# A minibinder interface on a muconolactone isomerase domain

A glutamate projects from one helix of the target, a muconolactone isomerase domain-containing protein from Dictyobacter, and meets a lysine, a tyrosine and an aspartate of a 93-residue minibinder. All structures and changes in binding described here are computed, not measured.

Target sequence: MKWMIDITFKEGSQAELGQLVQQERQHVAEGKAQGLIDGLYISAPDVARPQVWIIVNGDTEEQVRQYLSTFPMFPYMTPTIIKLV

Starting binder: MIIDELNRLFDELARLVADPDATDEEKRAVMEKFERAFRAAGFPAELRGSRLTINIGGESYILDYKYIVNPEQLAANRDFIIRAVRKALRAAQ

Predicted complex (target, then binder):
């Protein structure tokens, strides 16, 4: 079952996010390799509010939220989760 | 009883995450205790590298010390896992 996760980041977190980018990228790469992440898309750098969209495979919304909590950037995320067909 | 043991292990892991001198070996030792505690309570669990995968109520949950980088992240991960375990224990009554 697939889920779309629409992520915005908390105001003023840019320095913290910058320190975590390498670990986050590695975590995403492992998730793709294991079939947990189908795709990841990032807003263009010139938009007013950065945003990330992730498509993940999971059985329930709670499992998907728990998986998201394993991401280094999780404390700075504001996620919206939508079940896909 | 399993909840008390899990809380003690999460407290231990939180101390290691907050300690800049903590080693991967120390963190892995706590993960091995998690694996044994989950298995002893009847939850399938497997530690592979830094990642513990636990089956709770038929759903797969992940605890991975390589990607735990701050206390707030760990606290959120802990809350999800503890809730899932409590739910599974109630369903078994």
């Amino acid at each position: 079952m697939k889920w779309m996760i629409d992520i915005t980041f908390k105001e003023g977190s840019q320095a913290e996010l910058g320190q975590l980018v390498q670990q986050e990228r590695q975590h995403v790469a492992e998730g793709k390799a294991q079939g947990l992440i189908d795709g990841l898309y990032i807003s263009a750098p010139d938009v007013a509010r950065p945003q990330v969209w992730i498509i993940v495979n999971g059985d329930t919304e709670e499992q998907v939220r728990q998986y998201l909590s394993t991401f280094p950037m999780f404390p700075y995320m504001t996620p919206t989760i939508i079940k896909l067909v | 009883m399993i909840i008390d043991e899990l809380n003690r292990l999460f407290d231990e892991l939180a101390r290691l995450v907050a300690d800049p001198d903590a080693t991967d070996e120390e963190k892995r030792a706590v993960m091995e205790k998690f694996e044994r505690a989950f298995r002893a309570a009847g939850f399938p669990a497997e530690l592979r590298g830094s990642r513990l995968t636990i089956n709770i109520g038929g759903e797969s949950y992940i605890l991975d010390y390589k990607y735990i980088v701050n206390p707030e992240q760990l606290a959120a991960n802990r809350d999800f896992i503890i809730r899932a375990v409590r739910k599974a224990l109630r369903a078994a009554q």

That glutamate is target Glu30. Nearby, the binder's third strand forms backbone hydrogen bonds with target Gln63 and Gln66, the following loop covers target Pro72, and the third helix contacts target residues from Glu62 to Pro75. Mutations are always in the binder, and each variant is built on and compared with the baseline, the best design so far.

## The third strand, the loop and their neighbours

In silico, combining Gly58 to Ala, Ile62 to Leu, Tyr67 to Met and Gln73 to Arg should greatly lower affinity. In the baseline, binder Tyr67 hydrogen-bonds to target Glu30, and binder Gln73 to the backbone of target Thr70 and Phe71. Losing these bonds is a plausible cause, but the variant has no reliable pose to inspect.

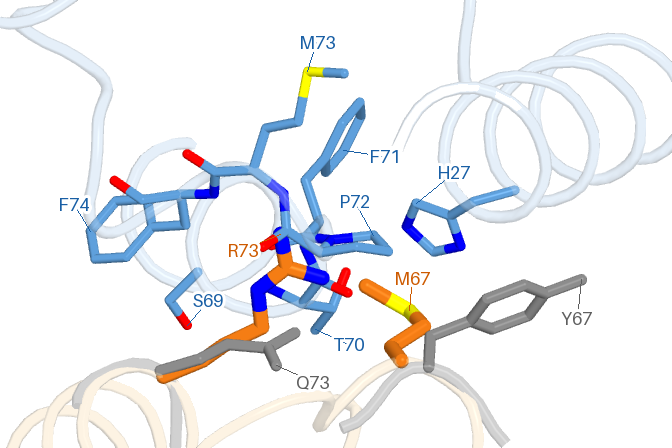
Tyr67 to Met and Gln73 to Arg, overlaid on the baseline pose, with old side chains gray, new ones orange and target residues, including His27, Thr70 and Phe71, blue. The close-ups each come from a single predicted structure, whose polar contacts are dashed; the discussion ignores those that don't recur across predictions.

Once Glu59 to Asp is introduced, the binder is predicted to bind about as before, and the baseline stays. The shorter acid gives up a hydrogen bond and packing with target Thr60 and sits near the like charge of target Asp59, suggesting that the original contacts bring little net benefit.

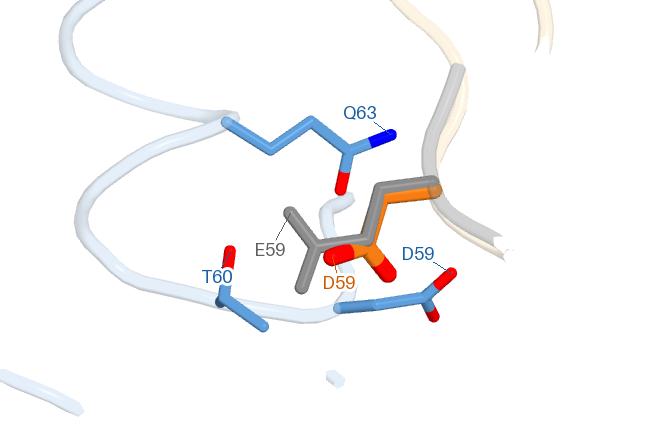
Glu59 to Asp beside target Asp59, Thr60 and Gln63.

The sequence containing Arg51 to Ala, Tyr61 to Gln, Gln73 to Lys and Ile81 to Val is expected to bind far more loosely. Alanine cannot keep the second strand's hydrogen bond to target Gln34, and the ring lying against target Gln66 is gone. With no dependable complex, the contributions remain unresolved.

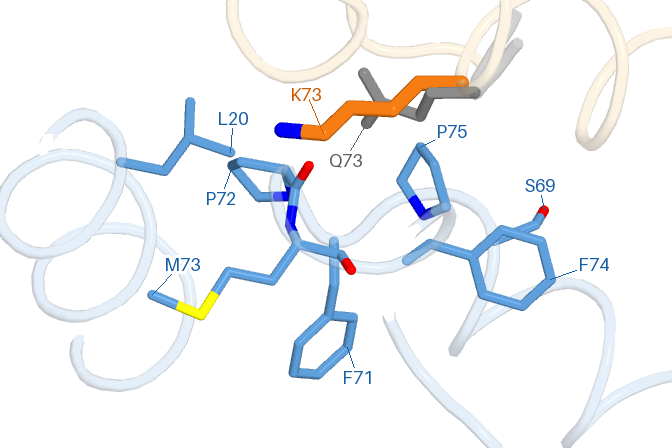
Gln73 to Lys, overlaid on the baseline pose near target Phe71 and Pro75.

Tyr61 to Met, Glu72 to Arg, Asn77 to Asp and Ile81 to Ser together give a large predicted impairment. In the baseline, binder Glu72 rests on target Pro75 and binder Asn77 hydrogen-bonds to target Gln66. Altered charges may disturb this helix face, although the new contacts cannot be established.

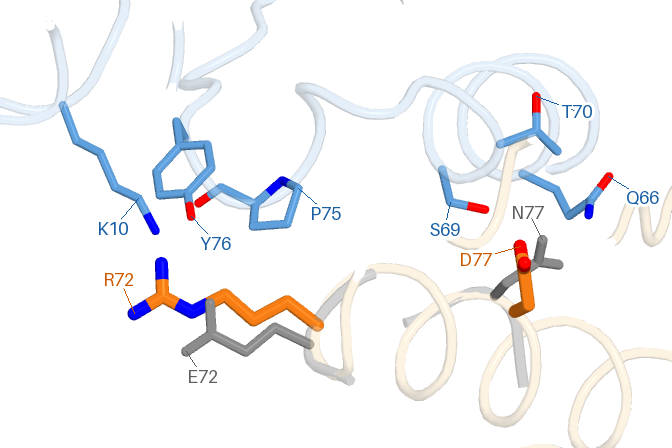
Asn77 to Asp and Glu72 to Arg, overlaid on the baseline pose near target Gln66 and Pro75.

For the Tyr67 to Ser variant, modelled binding deteriorates sharply. The loop tyrosine lies against target Gln26, His27, Glu30 and Pro72, whereas the serine variant finds no convincing placement. Serine retains a hydroxyl but is probably too short to fill this space or reach the glutamate.

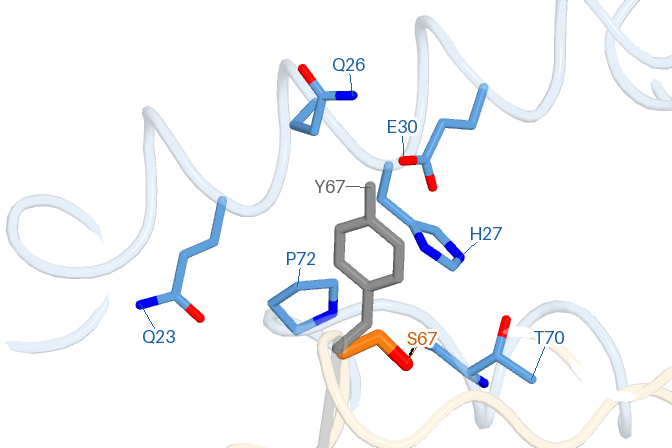
Tyr67 to Ser among target Gln26, His27, Glu30 and Pro72.

The prediction flags Glu59 to Arg, Gln73 to Asn and Ile81 to Met as much looser than the baseline. No trustworthy pose emerges. Asparagine at 73 may fall short of the target backbone that glutamine reaches, though the other mutations could contribute.

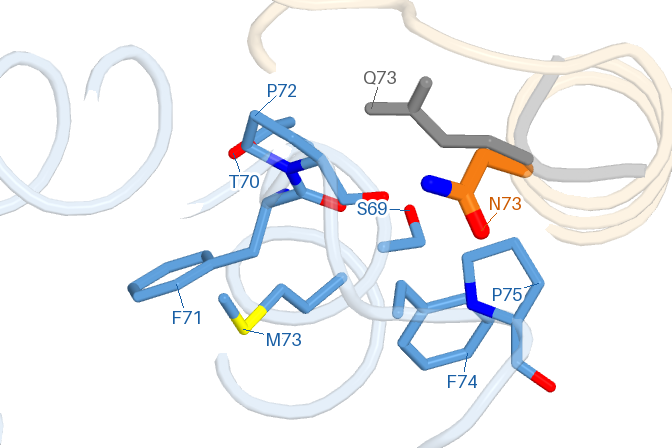
Gln73 to Asn, overlaid on the baseline pose near target Thr70 and Phe71.

In silico, Glu59 to Ala should raise affinity, and this variant becomes the baseline. Alanine trades the contacts with target Thr60 for packing against target Gln63, which binder Tyr61 now also touches. Since the two acids perform alike here, the gain may come from removing negative charge near target Asp59.

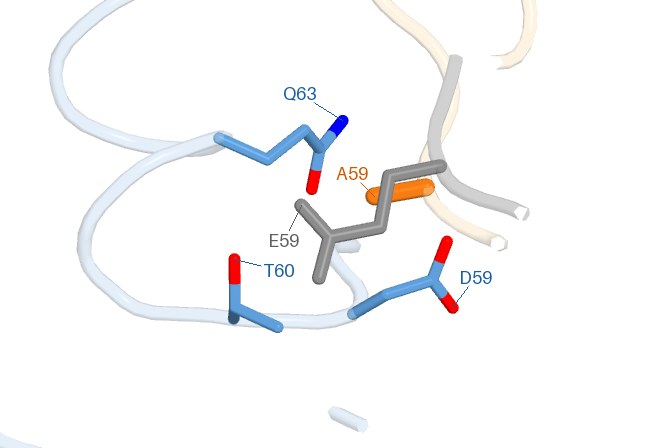
Glu59 to Ala beside target Asp59, Thr60 and Gln63.

## The surface around the target's prolines

Once Arg51 to Glu, Tyr61 to Ala, Gln73 to Tyr and Ala76 to Val are introduced, the binder is predicted to bind far more loosely. The strand loses a ring that covers target Gln63 and Gln66, while larger helix residues may crowd target Phe74 and Pro75. The resulting arrangement is too uncertain to check either idea.

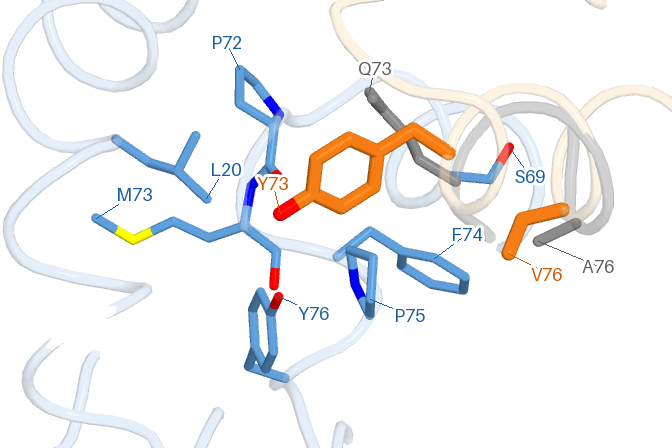
Gln73 to Tyr and Ala76 to Val, overlaid on the baseline pose near target Phe74 and Pro75.

The sequence containing Lys66 to Ala, Val69 to Lys, Glu72 to Gln and Gln73 to Leu is expected to bind much more weakly, with no settled pose. It removes a salt bridge to target Glu30, puts a charge where valine meets target Leu20 and Pro72, and deletes the amide at 73. Any of these could matter.

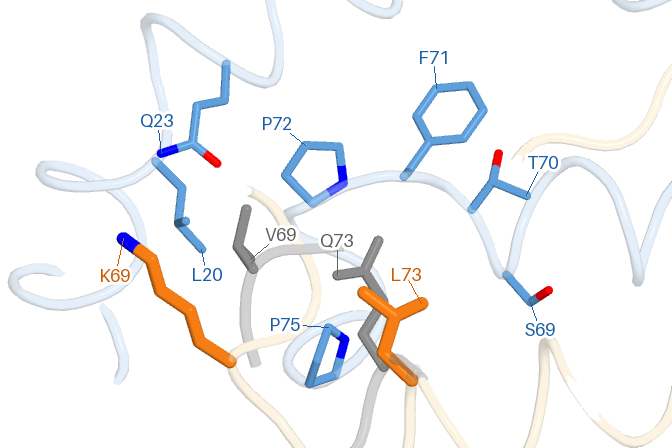
Gln73 to Leu and Val69 to Lys near target Leu20, Thr70 and Pro72.

Gln73 to Tyr alone is a large predicted impairment. Glutamine bonds to the target backbone where a helix gives way to a loop, and leans on target Pro75. The variant cannot be placed reliably, plausibly because a rigid ring cannot reproduce the amide's geometry.

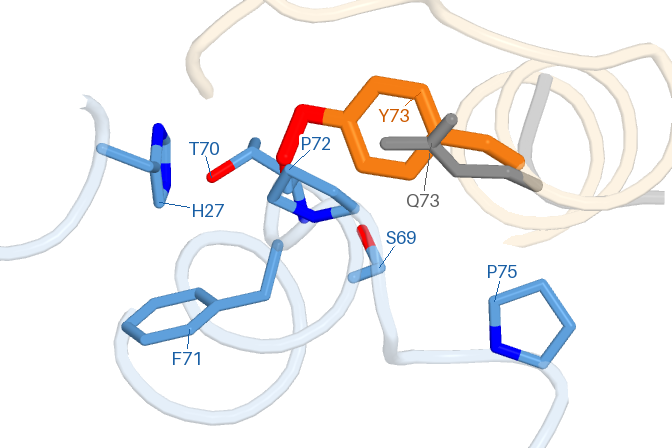
Gln73 to Tyr near target Thr70, Phe71 and Pro75.

## Packing and charge along the target's helices

For the variant with Arg15 to Ala, Ile62 to Tyr and Phe80 to Tyr, computed binding improves, and all three are carried forward. Binder Tyr62 keeps the backbone bond to target Gln66 and the packing against target Tyr67, while exchanging target Thr70 for Leu36. Position 80 keeps its partners, and position 15 has none. Elsewhere, binder Ala59 gains contact with target Asp59 and binder Val69 loses target Leu20. The longer reach at 62 is a likely explanation, but it is not tested alone.

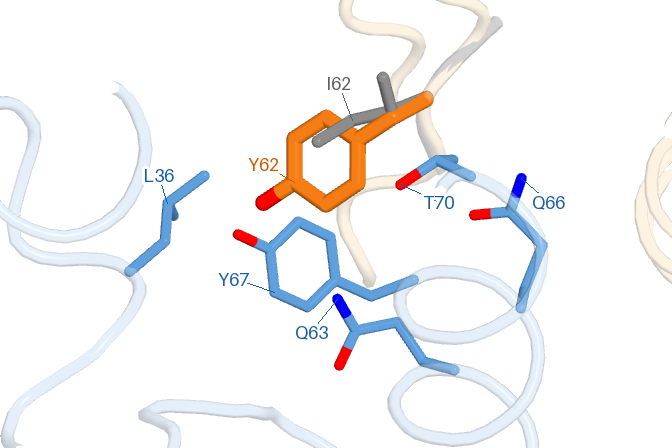
Ile62 to Tyr among target Leu36, Gln66, Tyr67 and Thr70.

The prediction marks Tyr67 to Ile, Gln73 to Asn and Tyr80 to Phe as far looser than the baseline. No credible complex results. Isoleucine lacks both the ring and the hydroxyl that engage target Glu30, which echoes the serine variant, but the shorter amide at 73 may also be responsible.

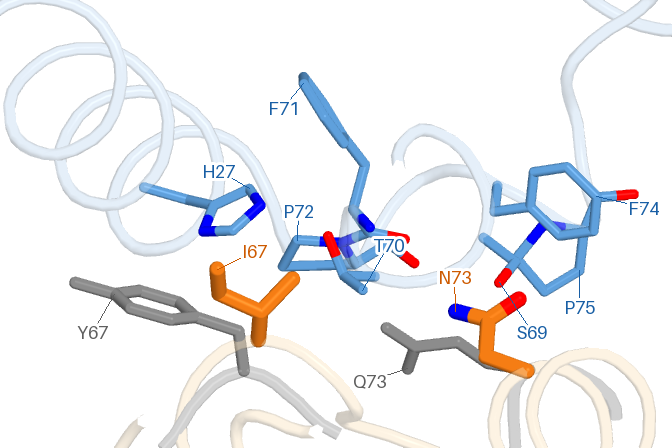
Tyr67 to Ile and Gln73 to Asn, overlaid on the baseline pose near target His27, Thr70 and Pro72.

In silico, Met1 to Ser, Asp64 to Asn, Ala75 to Lys and Asp79 to Glu should together raise affinity, and they enter the baseline. Only strand position 64 contacts the target, where a neutral amide grazing target Glu30 replaces a like charge. Relief of repulsion is a reasonable inference, though the other mutations may help. Binder Arg51 also gains packing against target Gln34, and binder Gln73 a bond to the backbone of target Ser69.

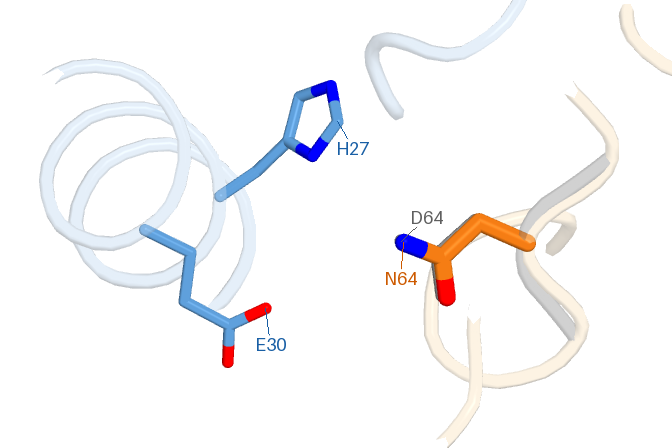
Asp64 to Asn beside target His27 and Glu30.

## The third helix and the adjoining strands and loop

Once Asn77 to Gln is introduced, the binder is expected to bind much as before, so asparagine stays. Glutamine loses hydrogen bonds to target Gln66 and the Ser69 side chain, but keeps the bond to that serine's backbone and adds packing against target Thr70. Binder Val69 regains target Leu20, and these changes appear to balance.

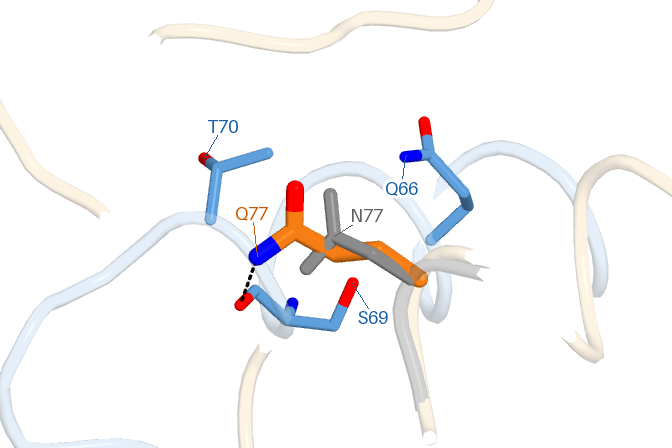
Asn77 to Gln beside target Gln66, Ser69 and Thr70.

The sequence containing Asn77 to Val is predicted to bind far more loosely and has no well-defined pose. Valine's side chain cannot hydrogen-bond to target Gln66 or Ser69, and its branching suits helices poorly. Given that glutamine is tolerated, polar bonding seems to matter more here than exact length.

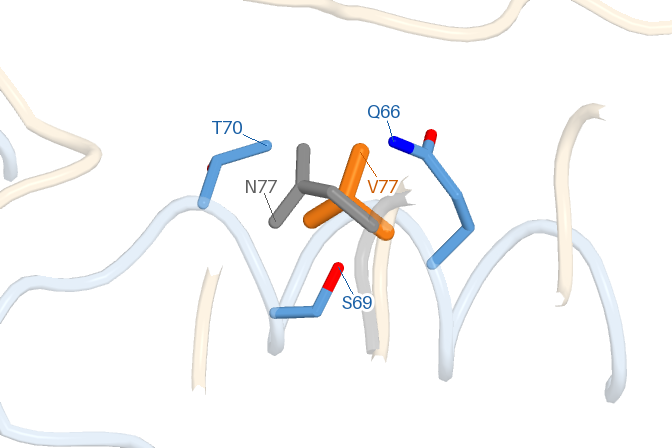
Asn77 to Val, overlaid on the baseline pose near target Gln66, Ser69 and Thr70.

Arg51 to Tyr, Ala59 to Asn, Ser60 to Phe and Asn70 to Gly amount to a predicted impairment. Binder Tyr51 shifts its hydrogen bond from target Gln34 to His27, position 59 loses most of its packing, and position 60 loses its backbone bond to target Asp59. Binder Gln73 and Asn77 also shed hydrogen bonds. These losses apparently outweigh gains such as a bond from binder Ser50 to target Glu30.

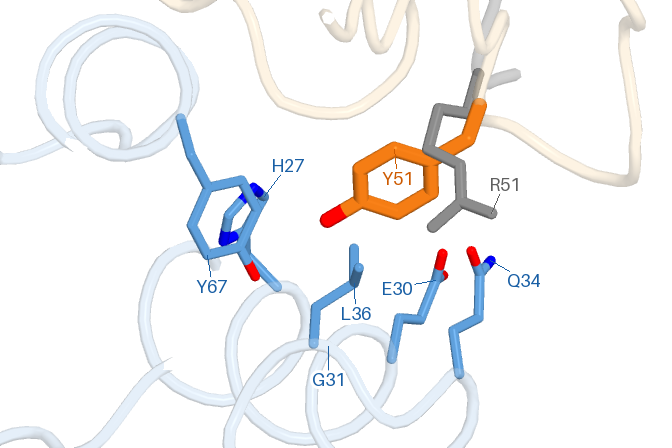
Arg51 to Tyr near target His27, Glu30 and Gln34.

For the variant with Arg51 to Tyr, Ala59 to Gly, Tyr67 to Glu and Glu72 to Gln, modelled binding deteriorates greatly. Glutamate at 67 would replace a well-packed ring with an acid beside target Glu30. This is a plausible cause, although no firm structure supports it.

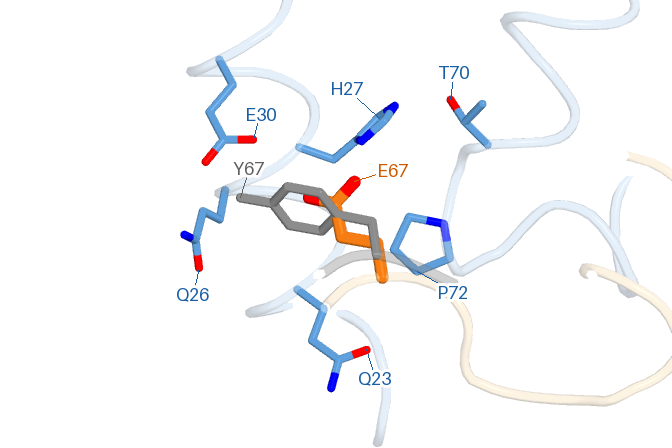
Tyr67 to Glu among target Gln23, His27, Glu30 and Pro72.

The prediction leaves Tyr61 to Phe, Tyr80 to Phe and Arg83 to Lys about level with the baseline, which is retained. Both rings keep their partners, suggesting that their hydroxyls are dispensable. The salt bridge from position 83 to target Glu62 disappears at little apparent cost, as does the packing of binder Arg51 against target Gln34.

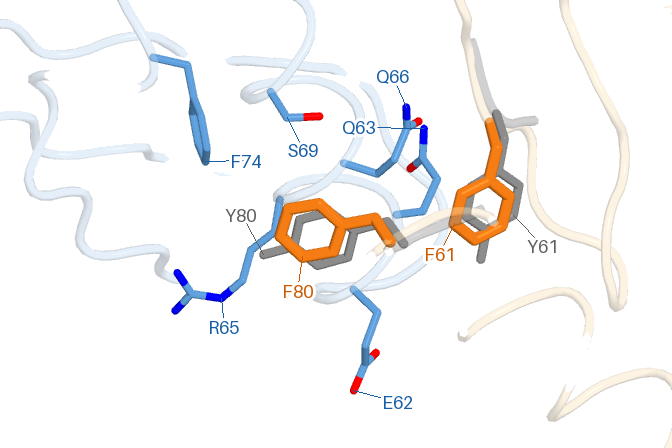
Tyr80 to Phe and Tyr61 to Phe near target Gln63, Arg65, Gln66 and Ser69.

## The whole interface

The best design carries Met1 to Ser, Arg15 to Ala, Glu59 to Ala, Ile62 to Tyr, Asp64 to Asn, Ala75 to Lys, Asp79 to Glu and Phe80 to Tyr. It is predicted to bind far better than the start, with a confidently modelled interface.

Final binder: SIIDELNRLFDELAALVADPDATDEEKRAVMEKFERAFRAAGFPAELRGSRLTINIGGASYYLNYKYIVNPEQLKANREYIIRAVRKALRAAQ

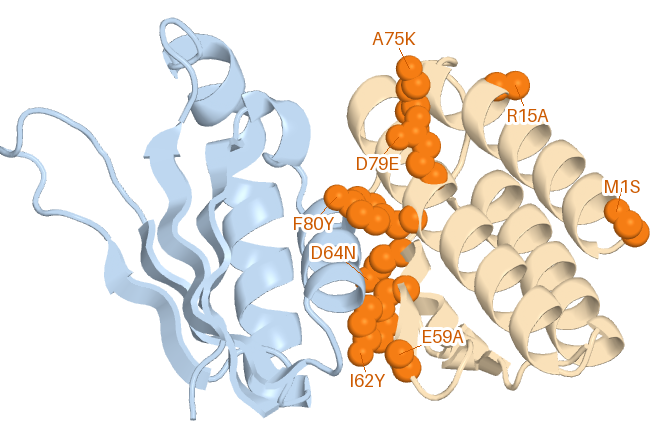
The final complex, with the target pale blue, the binder pale orange and side chains that differ from the start as orange spheres.

The predictions favor a binder anchored by Tyr67, whose ring and hydroxyl engage target Glu30 and its surroundings, by Gln73, which bonds to the target backbone, and by an amide at 77 facing target Ser69. Around these they favor alanine at 59 and, on the weaker evidence of combined mutations, tyrosine at 62, neutral asparagine at 64 and aromatic rings at 61 and 80. They argue against serine at 67, tyrosine at 73 and valine at 77, each very costly alone, and suggest keeping acidic side chains away from target Glu30 and Asp59.